# Side-chain swaps in a minibinder against a DNA-deoxyinosine glycosylase

The starting design was an 83-residue helical minibinder, modelled with its first helix lying against a DNA-deoxyinosine glycosylase from Mycoplasmatota. All structures and outcomes described here were computed, and none was measured.

Target sequence: MLERIIHPFEPIYNKNSKILFVGSIASVKSRELGFPYASPQNRFWKILEIIFNEKINNHKTFLLKHNIALWDSIKSCDILGSSDNSIKNIKVNEIWKITSKSNIKVVFTNGRKAFDVYQKYIYPKTKIKAFYLPSTSPANASKKIEDLVEDYKIILDFL

Starting design: DRERRFARRARVALQTAGLDSPAVRRAVERMGRGRDTDEDFERLAEALRDPEKRELAEQSMGPFDDLDELRDRLMALAARARR

Folding the sequences together gives this model.
Amino acid sequence: MLERIIHPFEPIYNKNSKILFVGSIASVKSRELGFPYASPQNRFWKILEIIFNEKINNHKTFLLKHNIALWDSIKSCDILGSSDNSIKNIKVNEIWKITSKSNIKVVFTNGRKAFDVYQKYIYPKTKIKAFYLPSTSPANASKKIEDLVEDYKIILDFL
Amino acid sequence: DRERRFARRARVALQTAGLDSPAVRRAVERMGRGRDTDEDFERLAEALRDPEKRELAEQSMGPFDDLDELRDRLMALAARARR
């Protein structure tokens, strides 16, 4: 049975943003808790704390302080079951509208699905290159937090 | 340090291009230790025959003229990381 998912979060960005993190679609837990990557098991925020050696008290303030924008690639879709392979009828967030109002020069996708969606539907409009980064979701059991930190440190080259 | 940043960029570039299978990752690690084989190079060459994957790799690492140049860049980067 297909389940309709609609992305609930506004983008986090301002005119000074230099990089953009793009996920695929907010998890059930993130939608329940009301902010991106909200599950305690998701490593996204911990990775940033490690990279910047800084505790995050307010996610939006932290991102904007460091010139980091955040959004997801998928605005709405239909999901059969719980896997990324079941995603159908994708409509994407209009990422080109925020990149045109900012200094974003590079995109980093959180996971392969986000990268595939970005390259197919979004890159033609933004012309901003994207790097794939491994998913921070606990479902990505093959990556320890230390491995993720080493890959995610690439963002420092662009800030 | 510059060597660590180059190694990270190479790794992220391969992952971006979909060239991060365990076999490819092991091949790059062996290259870094000077222990790579002809089979390791052939795996990279085969993976980069796909024009889409090659374009993605070049977007991440910068353009390269041929696979021997890419191998030399990876070898040099891995050798510097070992020091």
């Amino acid at each position: 049975m297909l389940e309709r998912i609609i992305h609930p979060f506004e983008p986090i960005y301002n005119k000074n943003s230099k990089i953009l993190f793009v996920g695929s679609i907010a998890s059930v837990k993130s939608r329940e808790l009301g902010f991106p990557y909200a599950s305690p098991q998701n490593r996204f925020w911990k990775i940033l704390e490690i990279i910047f050696n800084e505790k995050i008290n307010n996610h939006k303030t932290f991102l904007l302080k460091h010139n980091i924008a955040l959004w997801d690639s998928i605005k709405s879709c239909d999901i059969l079951g719980s896997s990324d392979n079941s995603i159908k009828n994708i409509k994407v967030n209009e990422i080109w509208k925020i990149t045109s109002k900012s200094n974003i020069k590079v995109v980093f996708t959180n996971g392969r699905k986000a990268f595939d969606v970005y390259q197919k539907y979004i890159y033609p409009k933004t012309k901003i290159k994207a790097f794939y980064l491994p998913s921070t979701s606990p479902a990505n059991a093959s990556k320890k937090i230390e491995d993720l930190v080493e890959d995610y440190k690439i963002i420092l080259d662009f800030l | 340090d510059r060597e660590r940043r180059f190694a990270r960029r190479a790794r992220v570039a391969l992952q971006t291009a979909g060239l991060d299978s365990p076999a490819v990752r092991r091949a790059v690690e062996r290259m870094g230790r000077g222990r790579d084989t002809d089979e390791d190079f052939e795996r990279l060459a085969e993976a980069l025959r796909d024009p889409e994957k090659r374009e993605l790799a070049e977007q991440s690492m910068g353009p390269f003229d041929d696979l021997d140049e890419l191998r030399d860049r990876l070898m040099a980067l891995a050798a510097r990381a070992r020091r």

Binder residues R8, R9 and R11 formed salt bridges with E150, D157 and D151, respectively, on a target helix. Further along the binder's first helix, V12, Q15 and T16 met the target strand spanning F131 to L133, and L56 of the fourth helix rested on target F115. Each mutant was built from and compared with the best design so far, called the reference.

## R8Y/R9H

The R8Y/R9H mutant was predicted to bind worse than the starting design. Binder R8 had paired with target E150, hydrogen-bonded to its backbone and lain against K153 and I154, while binder R9 had paired with D157. The mutant could not be placed reliably. Tyrosine and a mostly neutral histidine would give up both salt bridges, though their separate costs were unresolved.

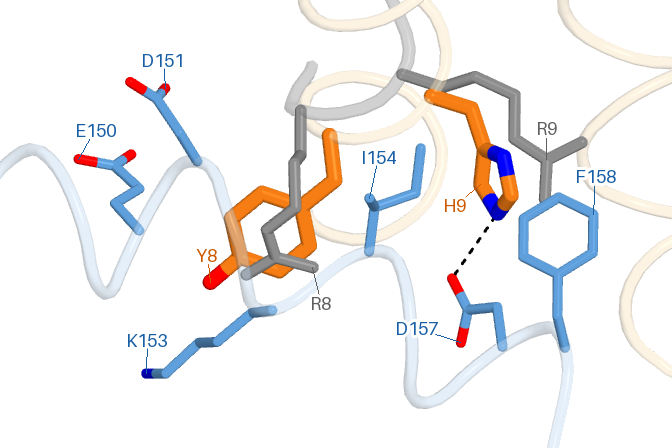
R8Y/R9H near target E150, K153, I154 and D157, with old side chains gray, new ones orange and target residues blue. The close-ups each come from a single predicted structure, whose polar contacts are dashed; the text follows the consensus of the predictions, so the two can differ.

## R8Y/R25L

R8Y/R25L scored below the reference, with no dependable binding mode. Leucine removed a positive charge in the binder's second helix that had sat close to target K143. Any relief of that repulsion may have been outweighed by losing the bridge from binder R8 to target E150.

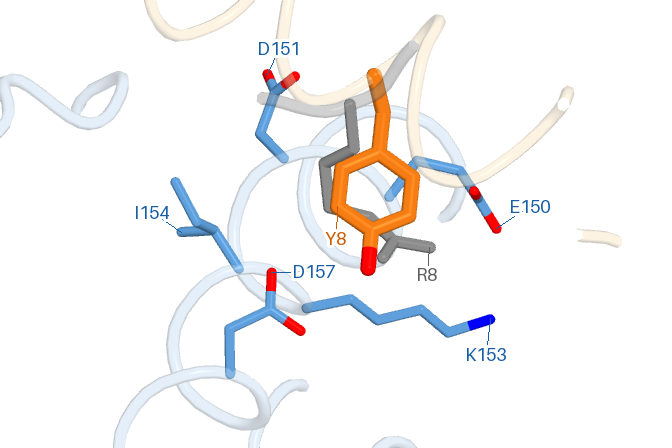
R8Y with target E150, D151, K153, I154 and D157.

## V12R/Q59Y

V12R/Q59Y ranked worse, and its placement was uncertain. Binder V12 had nestled against target F131, L133 and I154, whereas Q59, in the binder's fourth helix, had only grazed target Q119 and K129. A long, charged arginine in that hydrophobic patch is the likelier cause, but neither swap was tested alone.

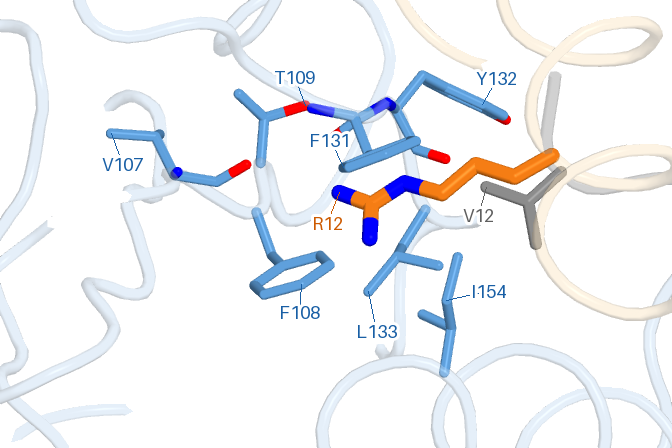
V12R, overlaid on the reference pose, with target F131, L133 and I154.

## Q15W

Q15W was expected to hurt binding. The binder's glutamine had rested on target Y132 and hydrogen-bonded to K143 and D151, with its backbone bonded to R112. No trustworthy complex emerged with tryptophan, whose broad, rigid ring may not fit the space a slender side chain had occupied.

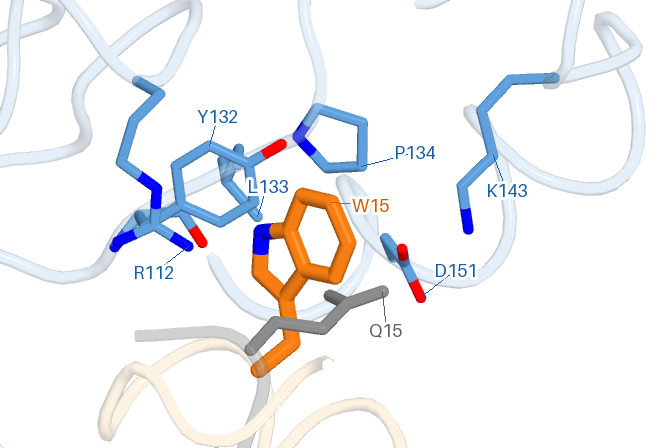
Q15W, overlaid on the reference pose, among target R112, Y132, P134, K143 and D151.

## R8E

R8E was inferior by the score and left the binder without a well-defined position. The swap put a negative charge where arginine had paired with target E150. Although glutamate might have suited nearby target K153, the result suggests that the acidic partner mattered more.

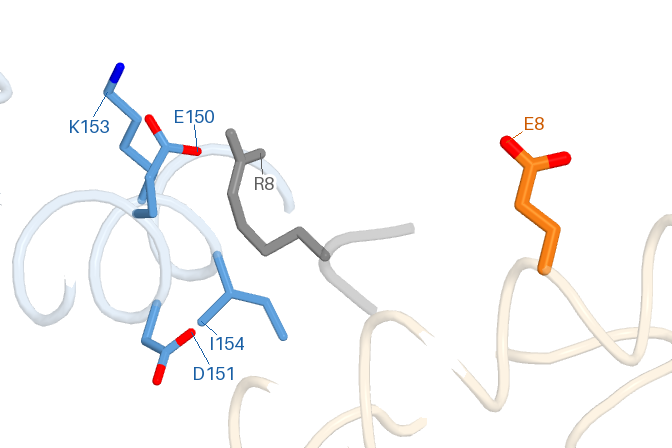
R8E, overlaid on the reference pose, beside target E150, D151, K153 and I154.

## R5E/R11K

The R5E/R11K mutant was predicted to bind worse, and its docking was doubtful. Binder R5 had made only marginal contact with target D157, while R11 had bridged to D151. Glutamate could be repelled by D157, and lysine keeps the charge but lacks arginine's reach and forked hydrogen bonding. Either could have contributed.

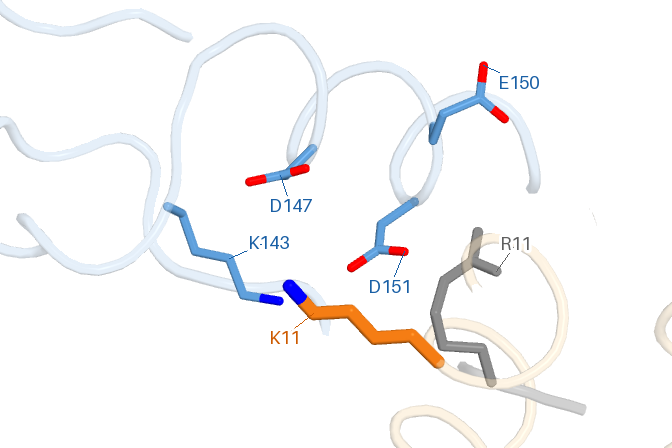
R11K, overlaid on the reference pose, near target K143, D147, E150 and D151.

## D20E

D20E scored about level with the reference and was not kept. In the loop after the binder's first helix, aspartate had just brushed target R112 and Y132, and the longer glutamate reached R112 to form a salt bridge. Binder R5 also gained a bridge to target D157, and binder T16 packed against Y132. These additions brought no clear benefit, perhaps because exposed ion pairs compete with water.

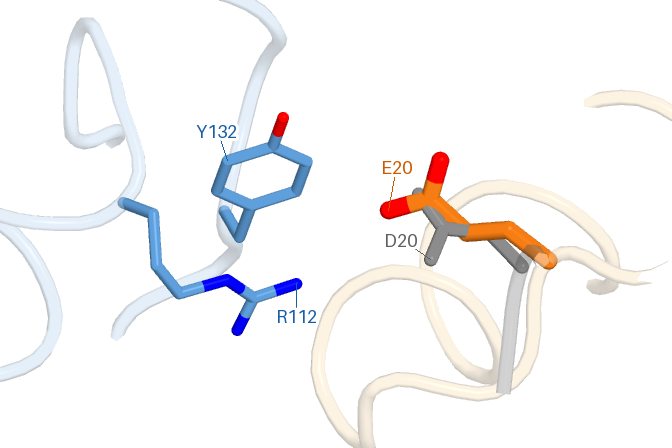
D20E beside target R112 and Y132.

## Q15F/D20T

Q15F/D20T ranked below the reference and yielded no convincing complex. Phenylalanine could not replace the side-chain hydrogen bonds from binder Q15 to target K143 and D151, and threonine removed a negative charge near target R112. As with tryptophan, a ring may have fitted poorly at position 15, although the second swap confounded that reading.

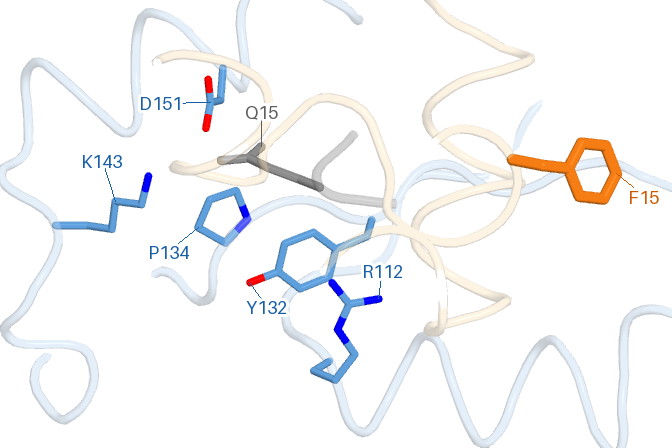
Q15F, overlaid on the reference pose, among target R112, Y132, P134, K143 and D151.

## Q15R/T16S

Q15R/T16S was expected to weaken binding, and the model could not settle on its placement. Arginine at 15 would bring positive charge toward target R112 and K143 as well as D151. Binder T16 had hydrogen-bonded to the backbone of target Y132 and leaned on F115 and F131. Serine retains the hydroxyl but lacks the methyl group that probably aided this packing.

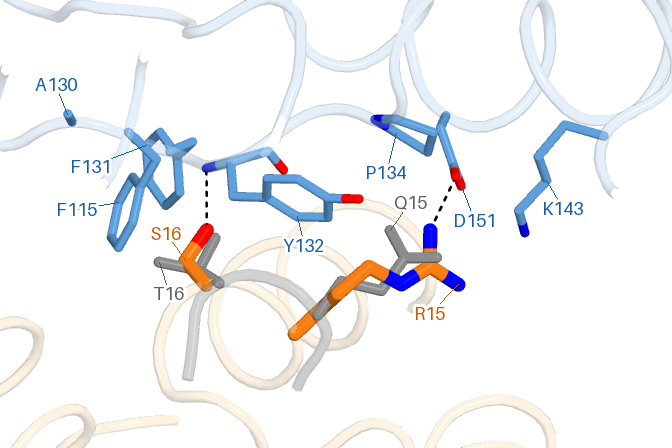
Q15R/T16S with target F115, F131, Y132, K143 and D151.

## R8Q

R8Q scored worse, again without a reliable pose. Glutamine can hydrogen-bond, but it is shorter than arginine and cannot form the salt bridge to target E150. Since a neutral swap also fared poorly, repulsion alone probably did not explain R8E, and the arginine itself appeared to matter.

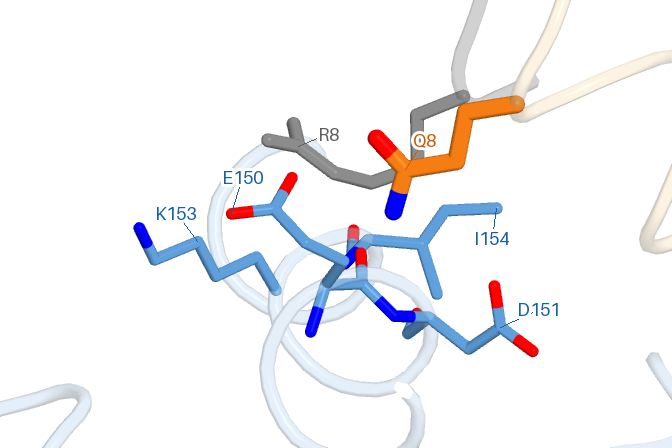
R8Q, overlaid on the reference pose, beside target E150, D151, K153 and I154.

## R11Y/R25M

R11Y/R25M was inferior to the reference by the score, with an unresolved binding mode. Tyrosine removed the charge that paired binder R11 with target D151, and methionine removed the binder charge near target K143. Both substitutions at 11 and both at 25 had thus ranked worse, but always alongside another swap.

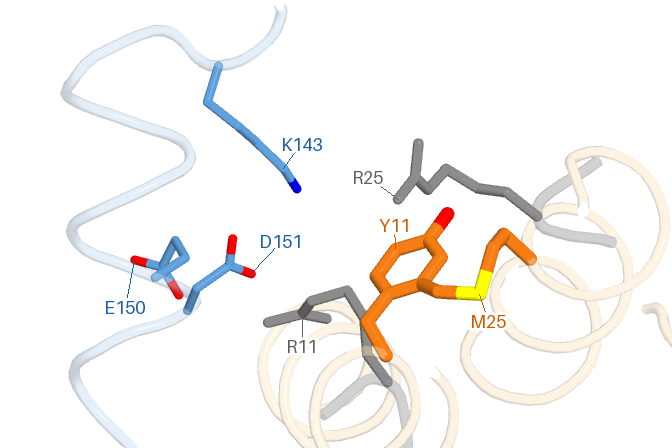
R11Y/R25M near target K143, E150 and D151.

## A10V

A10V was predicted to bind better and became the reference. Neither alanine nor valine at this first-helix position touched the target consistently. Elsewhere, binder R5 gained a salt bridge to target D157, R9 packed against target I154, and T16 against target Y132. Valine may have subtly repositioned the helix, but similar gains had not helped D20E, so the contacts did not fully explain the result.

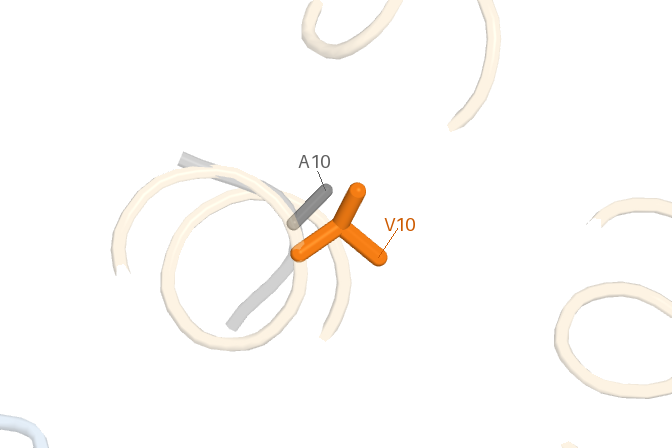
A10V, with no target residue close enough to be drawn.

## Q15M/G62A

Added to A10V, Q15M/G62A scored far above the reference and replaced it. Methionine kept the backbone hydrogen bond to target R112 and the packing on Y132. It gave up glutamine's hydrogen bond to target D151, lying instead against that residue and P134. A flexible, unbranched, nonpolar chain may fill this space in a way that rings and arginine could not.

Position 62, in the binder's fourth helix, had no consistent target contact before or after, though alanine generally stabilizes helices relative to glycine. Binder T16 and F64 gained packing on target F131, and binder D20 paired with K143. The contacts from binder R5 to target D157, R9 to I154 and V12 to D151 were lost. Neither swap was isolated, so the improvement belonged to the pair.

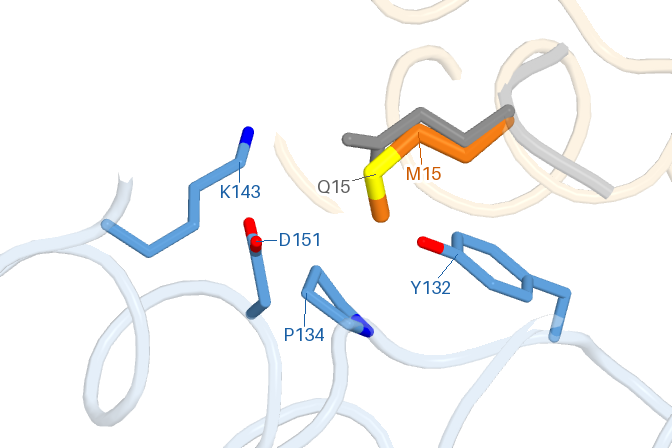
Q15M among target Y132, P134, K143 and D151.

## E42D/P63Q

E42D/P63Q ranked about the same as the new reference and was not adopted. Position 42, in the binder's third helix, had no lasting target contact with either acid. In the loop after the fourth helix, proline had only skimmed target K129 and F131, whereas glutamine lay against both, without evident benefit.

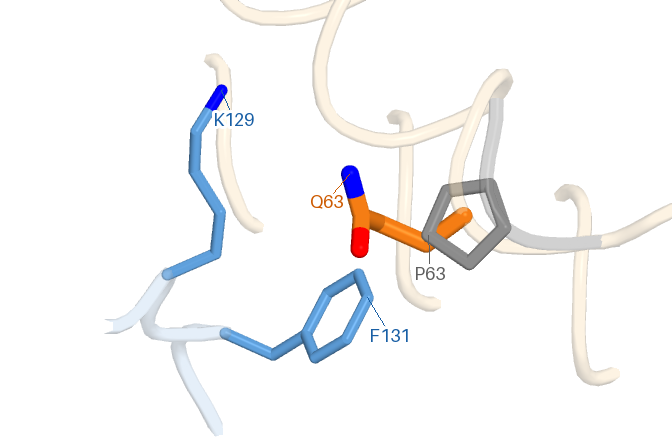
P63Q in the double mutant, beside target K129 and F131.

## P63Q

P63Q alone left predicted binding essentially unchanged, and the reference stood. Glutamine again settled against target K129 and F131. This argued against E42D having masked a gain, and suggested that the added contact was worth little or was offset by losing proline's rigidity.

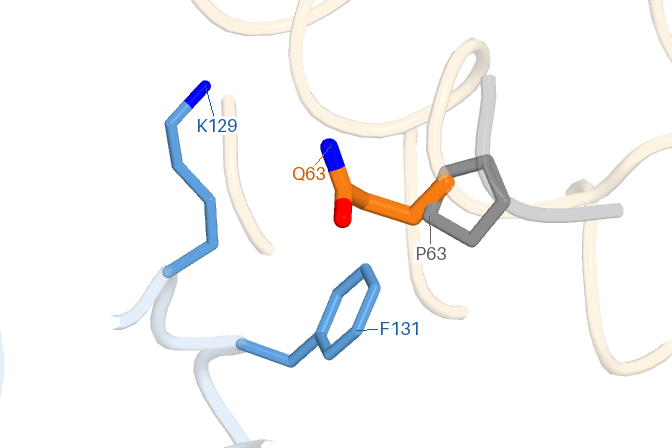
P63Q beside target K129 and F131.

## D72E

D72E made no appreciable difference to the score and was not retained. The swap preserved the charge at a position in the binder's fifth helix where neither side chain regularly met the target.

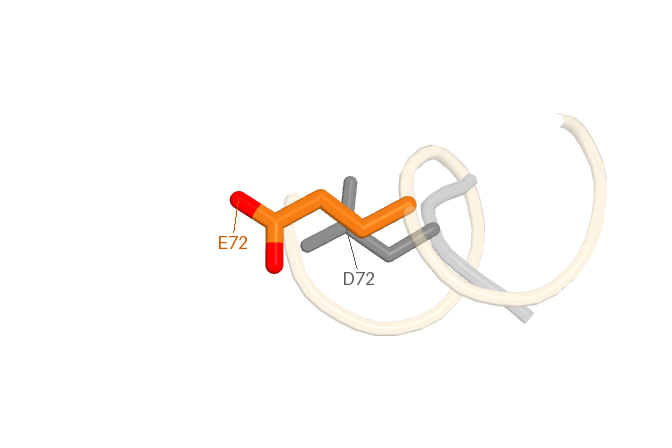
D72E, with no target residue near enough to be shown.

## R8Q/G18V

R8Q/G18V was predicted to bind far worse than the reference, and no credible pose was found. Glutamine again removed the bridge from binder R8 to target E150. Binder G18 had sat in a loop at the fringe of target R112, where a branched valine might strain the turn. Because R8Q alone had been tested on an earlier reference, the size of the drop could not be assigned to G18V.

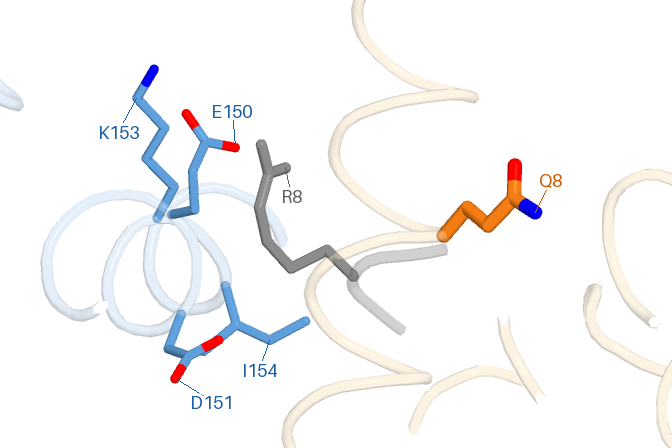
R8Q, overlaid on the reference pose, next to target E150, D151, K153 and I154.

## The resulting design

The best design carried A10V/Q15M/G62A. It ranked far better than the start, and its interface was predicted with confidence.

Final sequence: DRERRFARRVRVALMTAGLDSPAVRRAVERMGRGRDTDEDFERLAEALRDPEKRELAEQSMAPFDDLDELRDRLMALAARARR

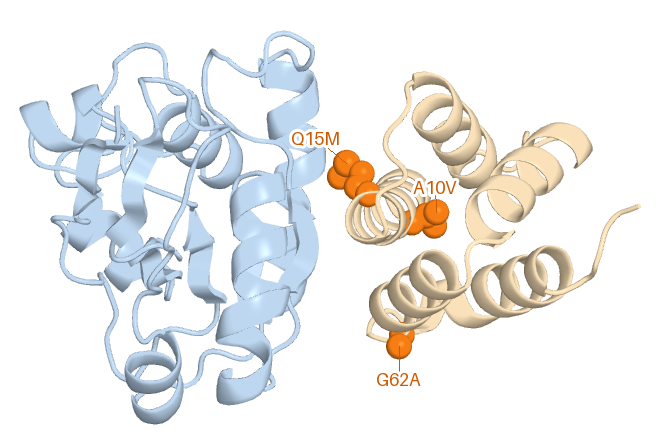
The final complex, with the target pale blue, the binder pale orange and side chains that differ from the start as orange spheres.

## What the predictions favor

The predictions favored a helix that presents arginines to the target's acidic E150, D151 and D157. The evidence was strongest for binder R8, where every replacement ranked worse, including two made alone. Binder R9 and R11 also held salt bridges, but were changed only in double mutants.

Beside these charges, the target's F115, F131, L133 and I154 were matched by compact side chains: nonpolar V12, and T16 with both a methyl for packing and a hydroxyl for the Y132 backbone. Binder L56, S60 and F64 extended this packing. At position 15, the best model had a flexible methionine against target Y132 and P134, together with alanine at 62 and valine at 10, neither in steady contact with the target. At the rim, binder D20 paired with target K143, and R25 with D151.

The predictions disfavored neutralizing or reversing the charge at 8 and placing tryptophan at 15. With less certainty, they also disfavored phenylalanine or arginine at 15, arginine at 12 and serine at 16. Extra peripheral contacts from E20 or Q63 offered no clear gain in predicted binding.